Nanobody design against a Flavobacteriaceae helix-turn-helix protein

The starting design was a 122-residue nanobody set against a helical face and nearby loops of a helix-turn-helix type 11 domain-containing protein from Flavobacteriaceae. All structures and binding effects here were computed, not measured.

Target sequence, possibly a single domain: MVLRKYINRIEQLDQLIRLESTGNPEECAKKLNISKRSLYSLIDELKKDFKCPIIYSRHKRSYIYTKEGTISGFHFKSKYKIKSK

Starting nanobody: QVQLQESGGGLVQAGGSLRLSCAVSGSTSGVSTMDWYRQAPGKQRELVASLFSDGFTAYADSVKGRFTITRDNAKNTVYLQMNSLKPEDTAVYYCHARTRRPGIPFSYDDYWGQGTQVTVSS

The two are predicted to dock like this:
Amino acid sequence: MVLRKYINRIEQLDQLIRLESTGNPEECAKKLNISKRSLYSLIDELKKDFKCPIIYSRHKRSYIYTKEGTISGFHFKSKYKIKSK
Amino acid sequence: QVQLQESGGGLVQAGGSLRLSCAVSGSTSGVSTMDWYRQAPGKQRELVASLFSDGFTAYADSVKGRFTITRDNAKNTVYLQMNSLKPEDTAVYYCHARTRRPGIPFSYDDYWGQGTQVTVSS
């Protein structure tokens, strides 16, 4: 599925960033088996649309998160299920 | 529900090798990753290696080239092969499974084993 492939790449990138082991952008793109251009688009979308606090660290040679947190998914939300304890 | 049981820890001299095993039982259909974490005394638990269902692997820089995560699907077992061990690898090693909640991307349940002690002497 197209959506599942995209989600899988985000999950893999997220884990590499948490491990601080993406390498430089070319190495990161190679690990994910995507183009460097596609990696830049993916990082940009994560930063802009998902508010992921990603920066590139030259001394760690990795993309890193600057804050602790998790990417939150999307789901159908029932008005009546919003009443949680 | 996923249940995890580690084994294979022990005492080893620096430069030596160990293979940790994680036996996986229960419902595994939703597993996104199998991971190894470690926790040294007085430190926070840290992610060491991840194995995704499509075979993608990722490693912390401190273990890259020395540790290898693998899976034997027939035995429902995940391994951590640890080579060229250093005293700083001394820690309790935990197997971890991250499972996707149905219908909710990026929402997971976490399952942990009890841990196995690895001690590397100089």

Numbering is sequential along each chain, and residues belong to the nanobody unless labelled as the target's. In CDR2, F52 and F56 covered target E11, Q12, Q15, L16 and L32, while S50 joined D35 of CDR1 in hydrogen bonding to target Q15. In CDR3, P105 and F106 lay between target I7 and I10 and the target loop around G73, and R100 formed a salt bridge with target E11. Each round mutated the incumbent, the best design so far, and only improvements were carried forward.

Round 1 changed F to I at position 56 and D to E at position 110. F56 had rested on target Q12, L16 and L32; D110, in CDR3, had no steady contact. The takeaway was that predicted binding deteriorated sharply. No reliable pose emerged. Loss of the broad aromatic surface was the likelier cause, though neither mutation was tested alone.

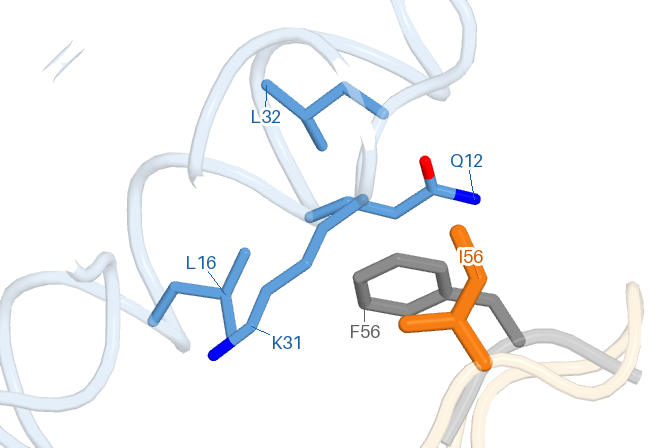
F to I at position 56, with the old side chain gray, the new one orange, and target Q12, L16, K31 and L32 blue. Each close-up shows one of several predicted models, with close polar atoms joined by dashes; the text counts only contacts that most of the models share.

Round 2 changed F to S at position 56 and R to N at position 100. F56 had covered the target leucines, and R100 had bonded to target N8 and E11. Modelled binding showed a large loss relative to the incumbent. The variant could not be placed confidently, plausibly because hydrophobic packing and a salt bridge disappeared together.

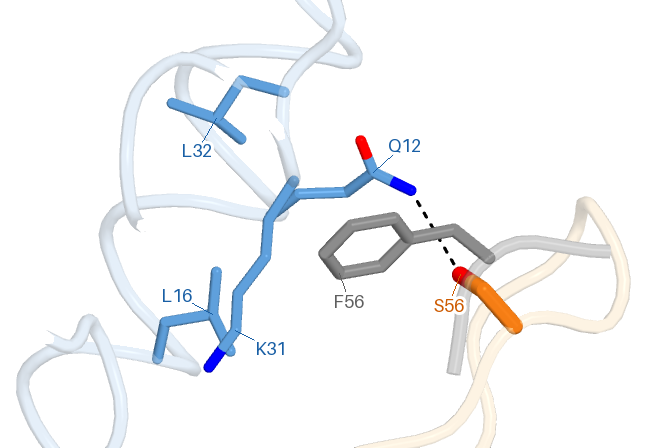
F to S at position 56, beside target Q12, L16, K31 and L32.

Round 3 looked at S to R at position 50 and Y to A at position 59, both in CDR2. S50 had hydrogen bonded to target Q15, and the Y59 backbone to target S21. The predicted call was greatly reduced binding. The pose was uncertain, but arginine may have been too long for serine's space.

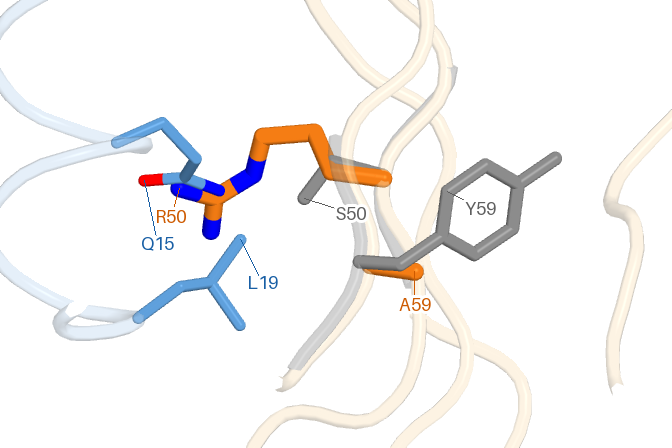
S to R at position 50 and Y to A at position 59, overlaid on the earlier pose near target Q15 and L19.

Round 4 changed F to N at position 56 and P to Y at position 105. F56 had lain on the target leucines, and P105 on target I7 and F74. With both applied, binding was expected to weaken. No dependable pose was found, though polar asparagine seemed a poor partner for leucines.

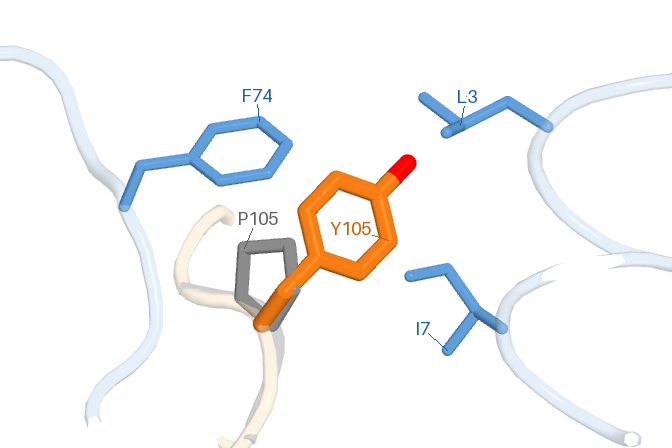
P to Y at position 105, beside target L3, I7 and F74.

Round 5 changed A to Y at position 58, where the CDR2 alanine had touched target L16. The computed takeaway was a steep deterioration in binding. This mutation alone left no convincing pose, suggesting too little room there for a ring.

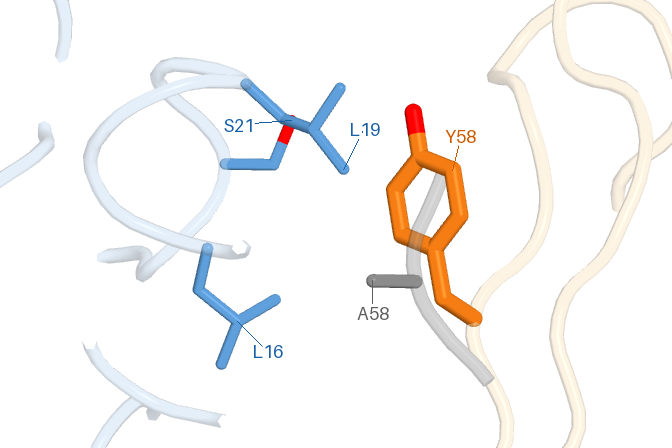
A to Y at position 58, near target L16, L19 and S21.

Round 6 changed D to N at position 54 and F to H at position 106. D54, in CDR2, had hydrogen bonded to target Q12; F106 had nestled among target I7, I10, E11, I71 and G73. Predicted binding fell far below the incumbent's. The geometry was unresolved, but the more polar histidine probably suited three isoleucines poorly.

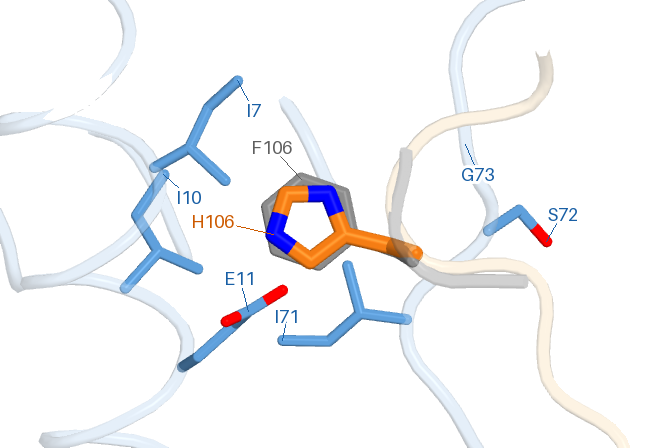
F to H at position 106, among target I7, I10, E11 and I71.

Round 7 looked at Y to T at position 59 and Y to F at position 108. Y59 had bonded to target S21, and Y108, in CDR3, to target E11. The prediction was essentially no effect on binding. T59 kept the backbone bond, which needed no ring, and F108 lay against target E11, so the hydroxyl appeared dispensable.

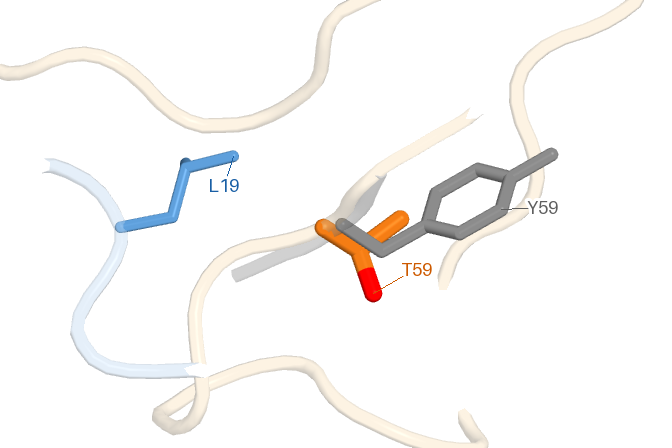
Y to T at position 59, beside target L19.

Round 8 changed F to Y at position 56 and Y to K at position 108. F56 had contacted target Q12, L16 and L32, and Y108 target E11. With these applied, binding was expected to weaken greatly. No trustworthy pose showed whether the added hydroxyl or the lysine was responsible.

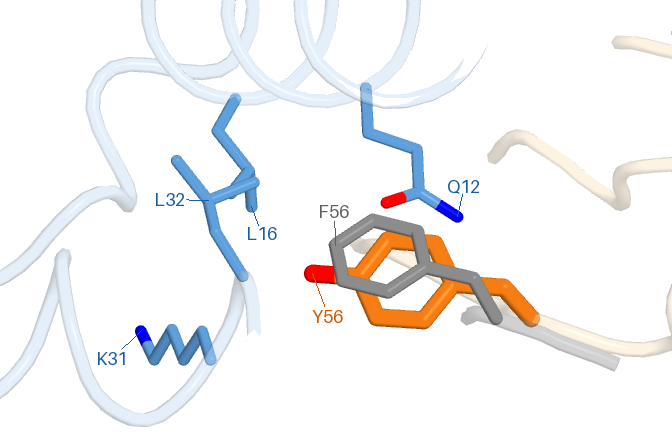
F to Y at position 56, facing target Q12, L16, K31 and L32.

Round 9 changed Y to D at position 108, replacing the tyrosine that had bonded to target E11. The takeaway was that predicted binding held steady. D108 bonded to target S72 instead, and F106 lost contact with target I7. One polar partner apparently substituted for another.

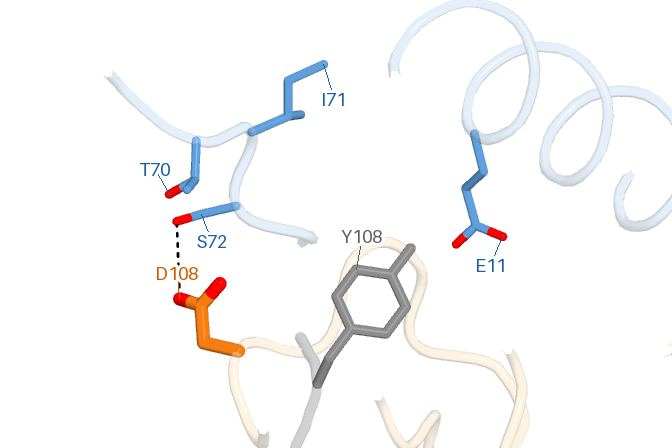
Y to D at position 108, near target E11, T70, I71 and S72.

Round 10 changed S to T at position 32, where the CDR1 serine had only grazed target E11. Computed binding came out level with the incumbent's. T32 made no lasting contact, so its extra methyl probably had little to act on.

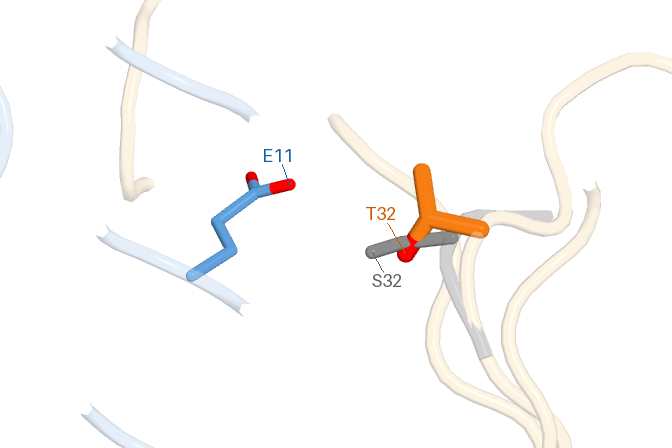
S to T at position 32, near target E11.

Round 11 looked at I to N at position 104 and F to W at position 106. I104 had leaned on target H75, and F106 on the target isoleucines. The predicted call was about the same binding. N104 had no stable partner, while W106 kept target I10, I71 and G73 and traded target I7 and E11 for F74. The site seemed to accommodate a larger ring.

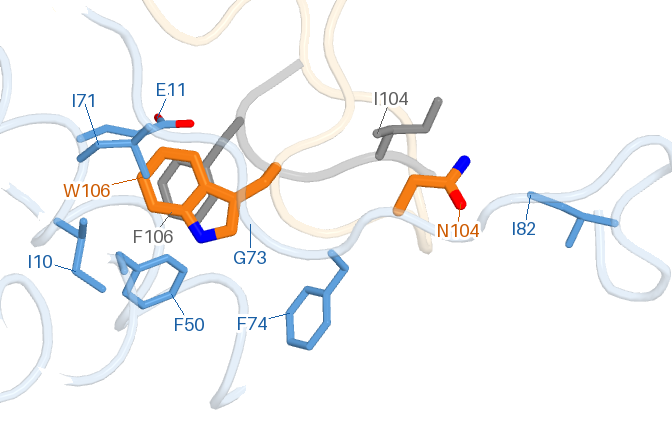
F to W at position 106 and I to N at position 104, near target I10, I71, G73 and F74.

Round 12 changed I to G at position 104, removing the CDR3 side chain that had touched target H75. With this applied, binding was expected to strengthen, and the variant replaced the starting design as incumbent. G104 only brushed target F74, but F106 gained contact with target S72. Glycine's backbone freedom may have let the loop settle better.

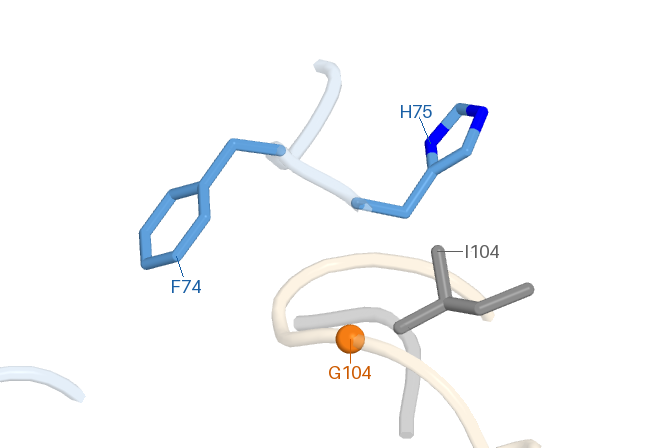
I to G at position 104, beside target F74 and H75.

Round 13 changed T to Y at position 33 and P to I at position 105. T33, in CDR1, had no steady contact; P105 had touched target I7 and F74. The takeaway was improved predicted binding, and both mutations were kept. Y33 reached target Q15, and S32 bonded to target E11. I105 retained proline's packing and formed a backbone hydrogen bond with target F74, as F106 did with target G73. Unlike proline, isoleucine has a backbone NH to donate, which may have helped the loops pair. Together the gains apparently outweighed the lost R100 bond to target N8 and the lost packing of L47 and S50 against target Q15.

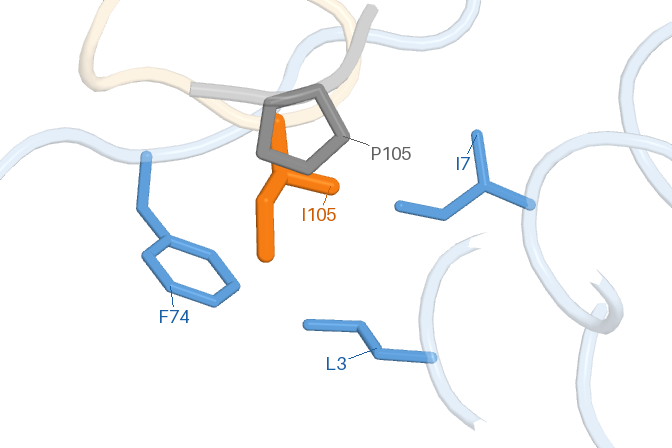
P to I at position 105, beside target L3, I7 and F74.

Round 14 changed D to N at position 35 and Y to I at position 59. D35 had bonded to target Q15, and the Y59 backbone to target S21. Modelled binding showed a gain over the incumbent, and both were carried forward. Both bonds persisted, S50 again lay against target Q15, and framework D61 gained a backbone bond with target L19. Removing a charge or trimming the ring may have allowed closer seating.

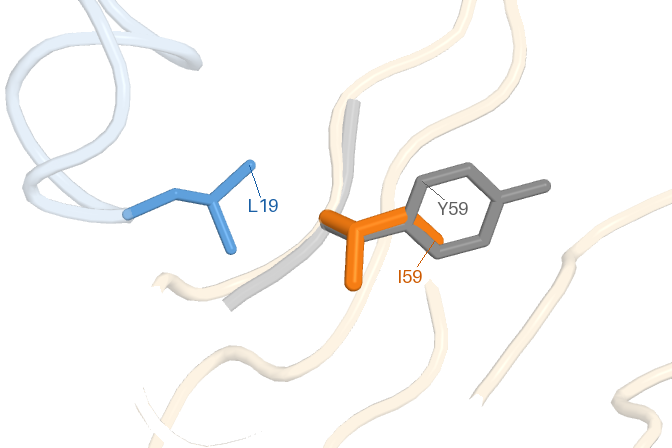
Y to I at position 59, beside target L19.

Round 15 looked at M to I at position 34 and Y to D at position 108. M34, in CDR1, had no regular partner; Y108 had bonded to and rested on target E11. The predicted call was little change, so neither was kept. D108 bonded to the target G73 backbone, S107 to target E11, and D54 to target N8. Hydrogen bonds lost by S32 and F106 perhaps cancelled these gains.

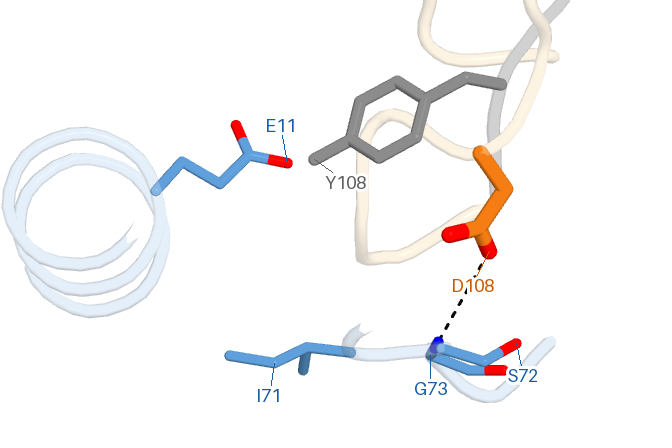
Y to D at position 108, near target E11, I71, S72 and G73.

Round 16 changed A to G at position 58 and F to L at position 106. A58 had touched target L16, and F106 had spanned the target's helix and loop. With both applied, binding was expected to persist about unchanged. G58 only skimmed the target, while L106 kept target I7 and I10 and the backbone bond to target G73. An aliphatic side chain apparently sufficed there.

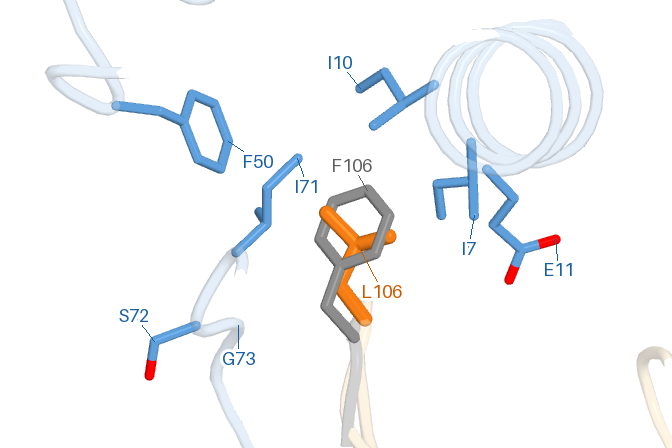
F to L at position 106, among target I7, I10, I71 and G73.

Round 17 changed F to L at position 52 and I to M at position 105. F52 had covered target E11, Q12 and Q15, and I105 target I7 and F74. The takeaway was that predicted binding deteriorated. Both replacements kept those partners and M105 added target L3, so the contacts did not explain the loss.

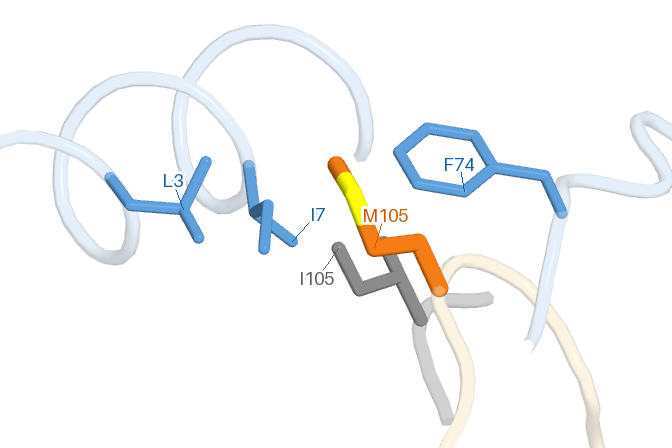
I to M at position 105, beside target L3, I7 and F74.

Round 18 changed G to N at position 103 and F to H at position 106. G103 had grazed target H75; F106 had sat among the target isoleucines. Computed binding showed a loss relative to the incumbent. N103 found no steady partner, and H106 touched only target G73, without the backbone bond. Lost hydrophobic packing was the likely reason, though replacing glycine may also have mattered.

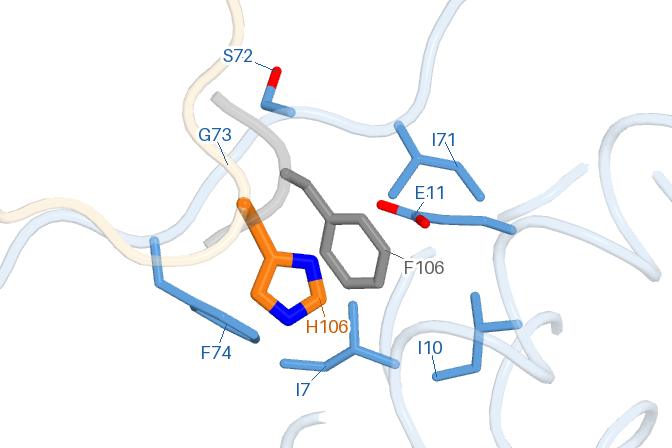
F to H at position 106, near target I7, I10, I71 and G73.

Round 19 looked at A to T at position 58 and I to M at position 59. A58 had touched target L16, and the I59 backbone had bonded to target S21. The predicted call was much reduced binding. T58 contacted target Q15, L16 and L19, but the backbone bonds to target S21 and L19 vanished, and F56 left target L32. The branched threonine may have propped CDR2 away.

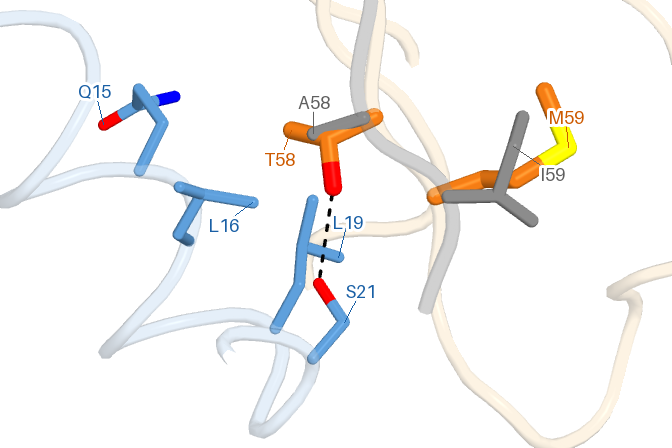
A to T at position 58 and I to M at position 59, near target Q15, L16, L19 and S21.

The best design came from round 14 and carried Y33, N35, I59, G104 and I105. Its predicted binding was far better than the starting design's, with moderate confidence in the modelled interface.

Final nanobody: QVQLQESGGGLVQAGGSLRLSCAVSGSTSGVSYMNWYRQAPGKQRELVASLFSDGFTAIADSVKGRFTITRDNAKNTVYLQMNSLKPEDTAVYYCHARTRRPGGIFSYDDYWGQGTQVTVSS

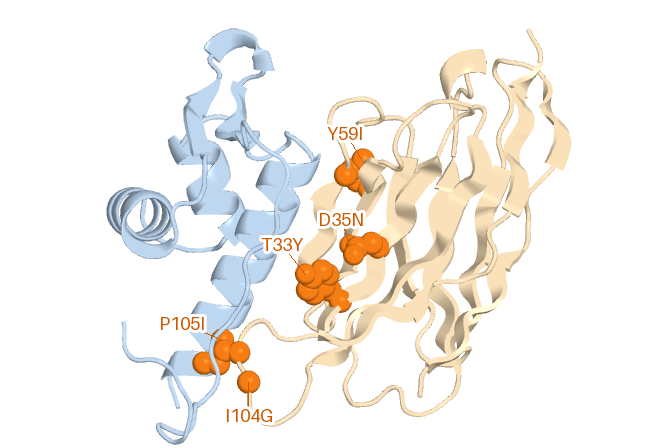
The whole final complex, with the target pale blue, the nanobody pale orange, and side chains that differ from the start as orange spheres.

The predictions favored two hydrophobic anchors. In CDR2, these were the rings of F52 and F56 along the target helix, with a small residue at position 58. Every variant replacing either ring fared worse, although each carried a second mutation. In CDR3, the preference was for glycine at position 104, isoleucine at 105 and a hydrophobic side chain at 106, with the backbone paired to target G73 and F74. Tryptophan and leucine were tolerated at 106 in double mutants, whereas both histidine variants lost ground.

Around those anchors, the favored design met target Q15 with Y33, N35 and a small polar S50, and target E11 with S32 and the positive R100. Position 59 appeared to matter chiefly for its backbone bond to target S21, and position 108 accepted tyrosine, phenylalanine or aspartate. The predictions argued against bulk at position 58 and, less directly, against arginine at 50 and polar replacements for either anchor.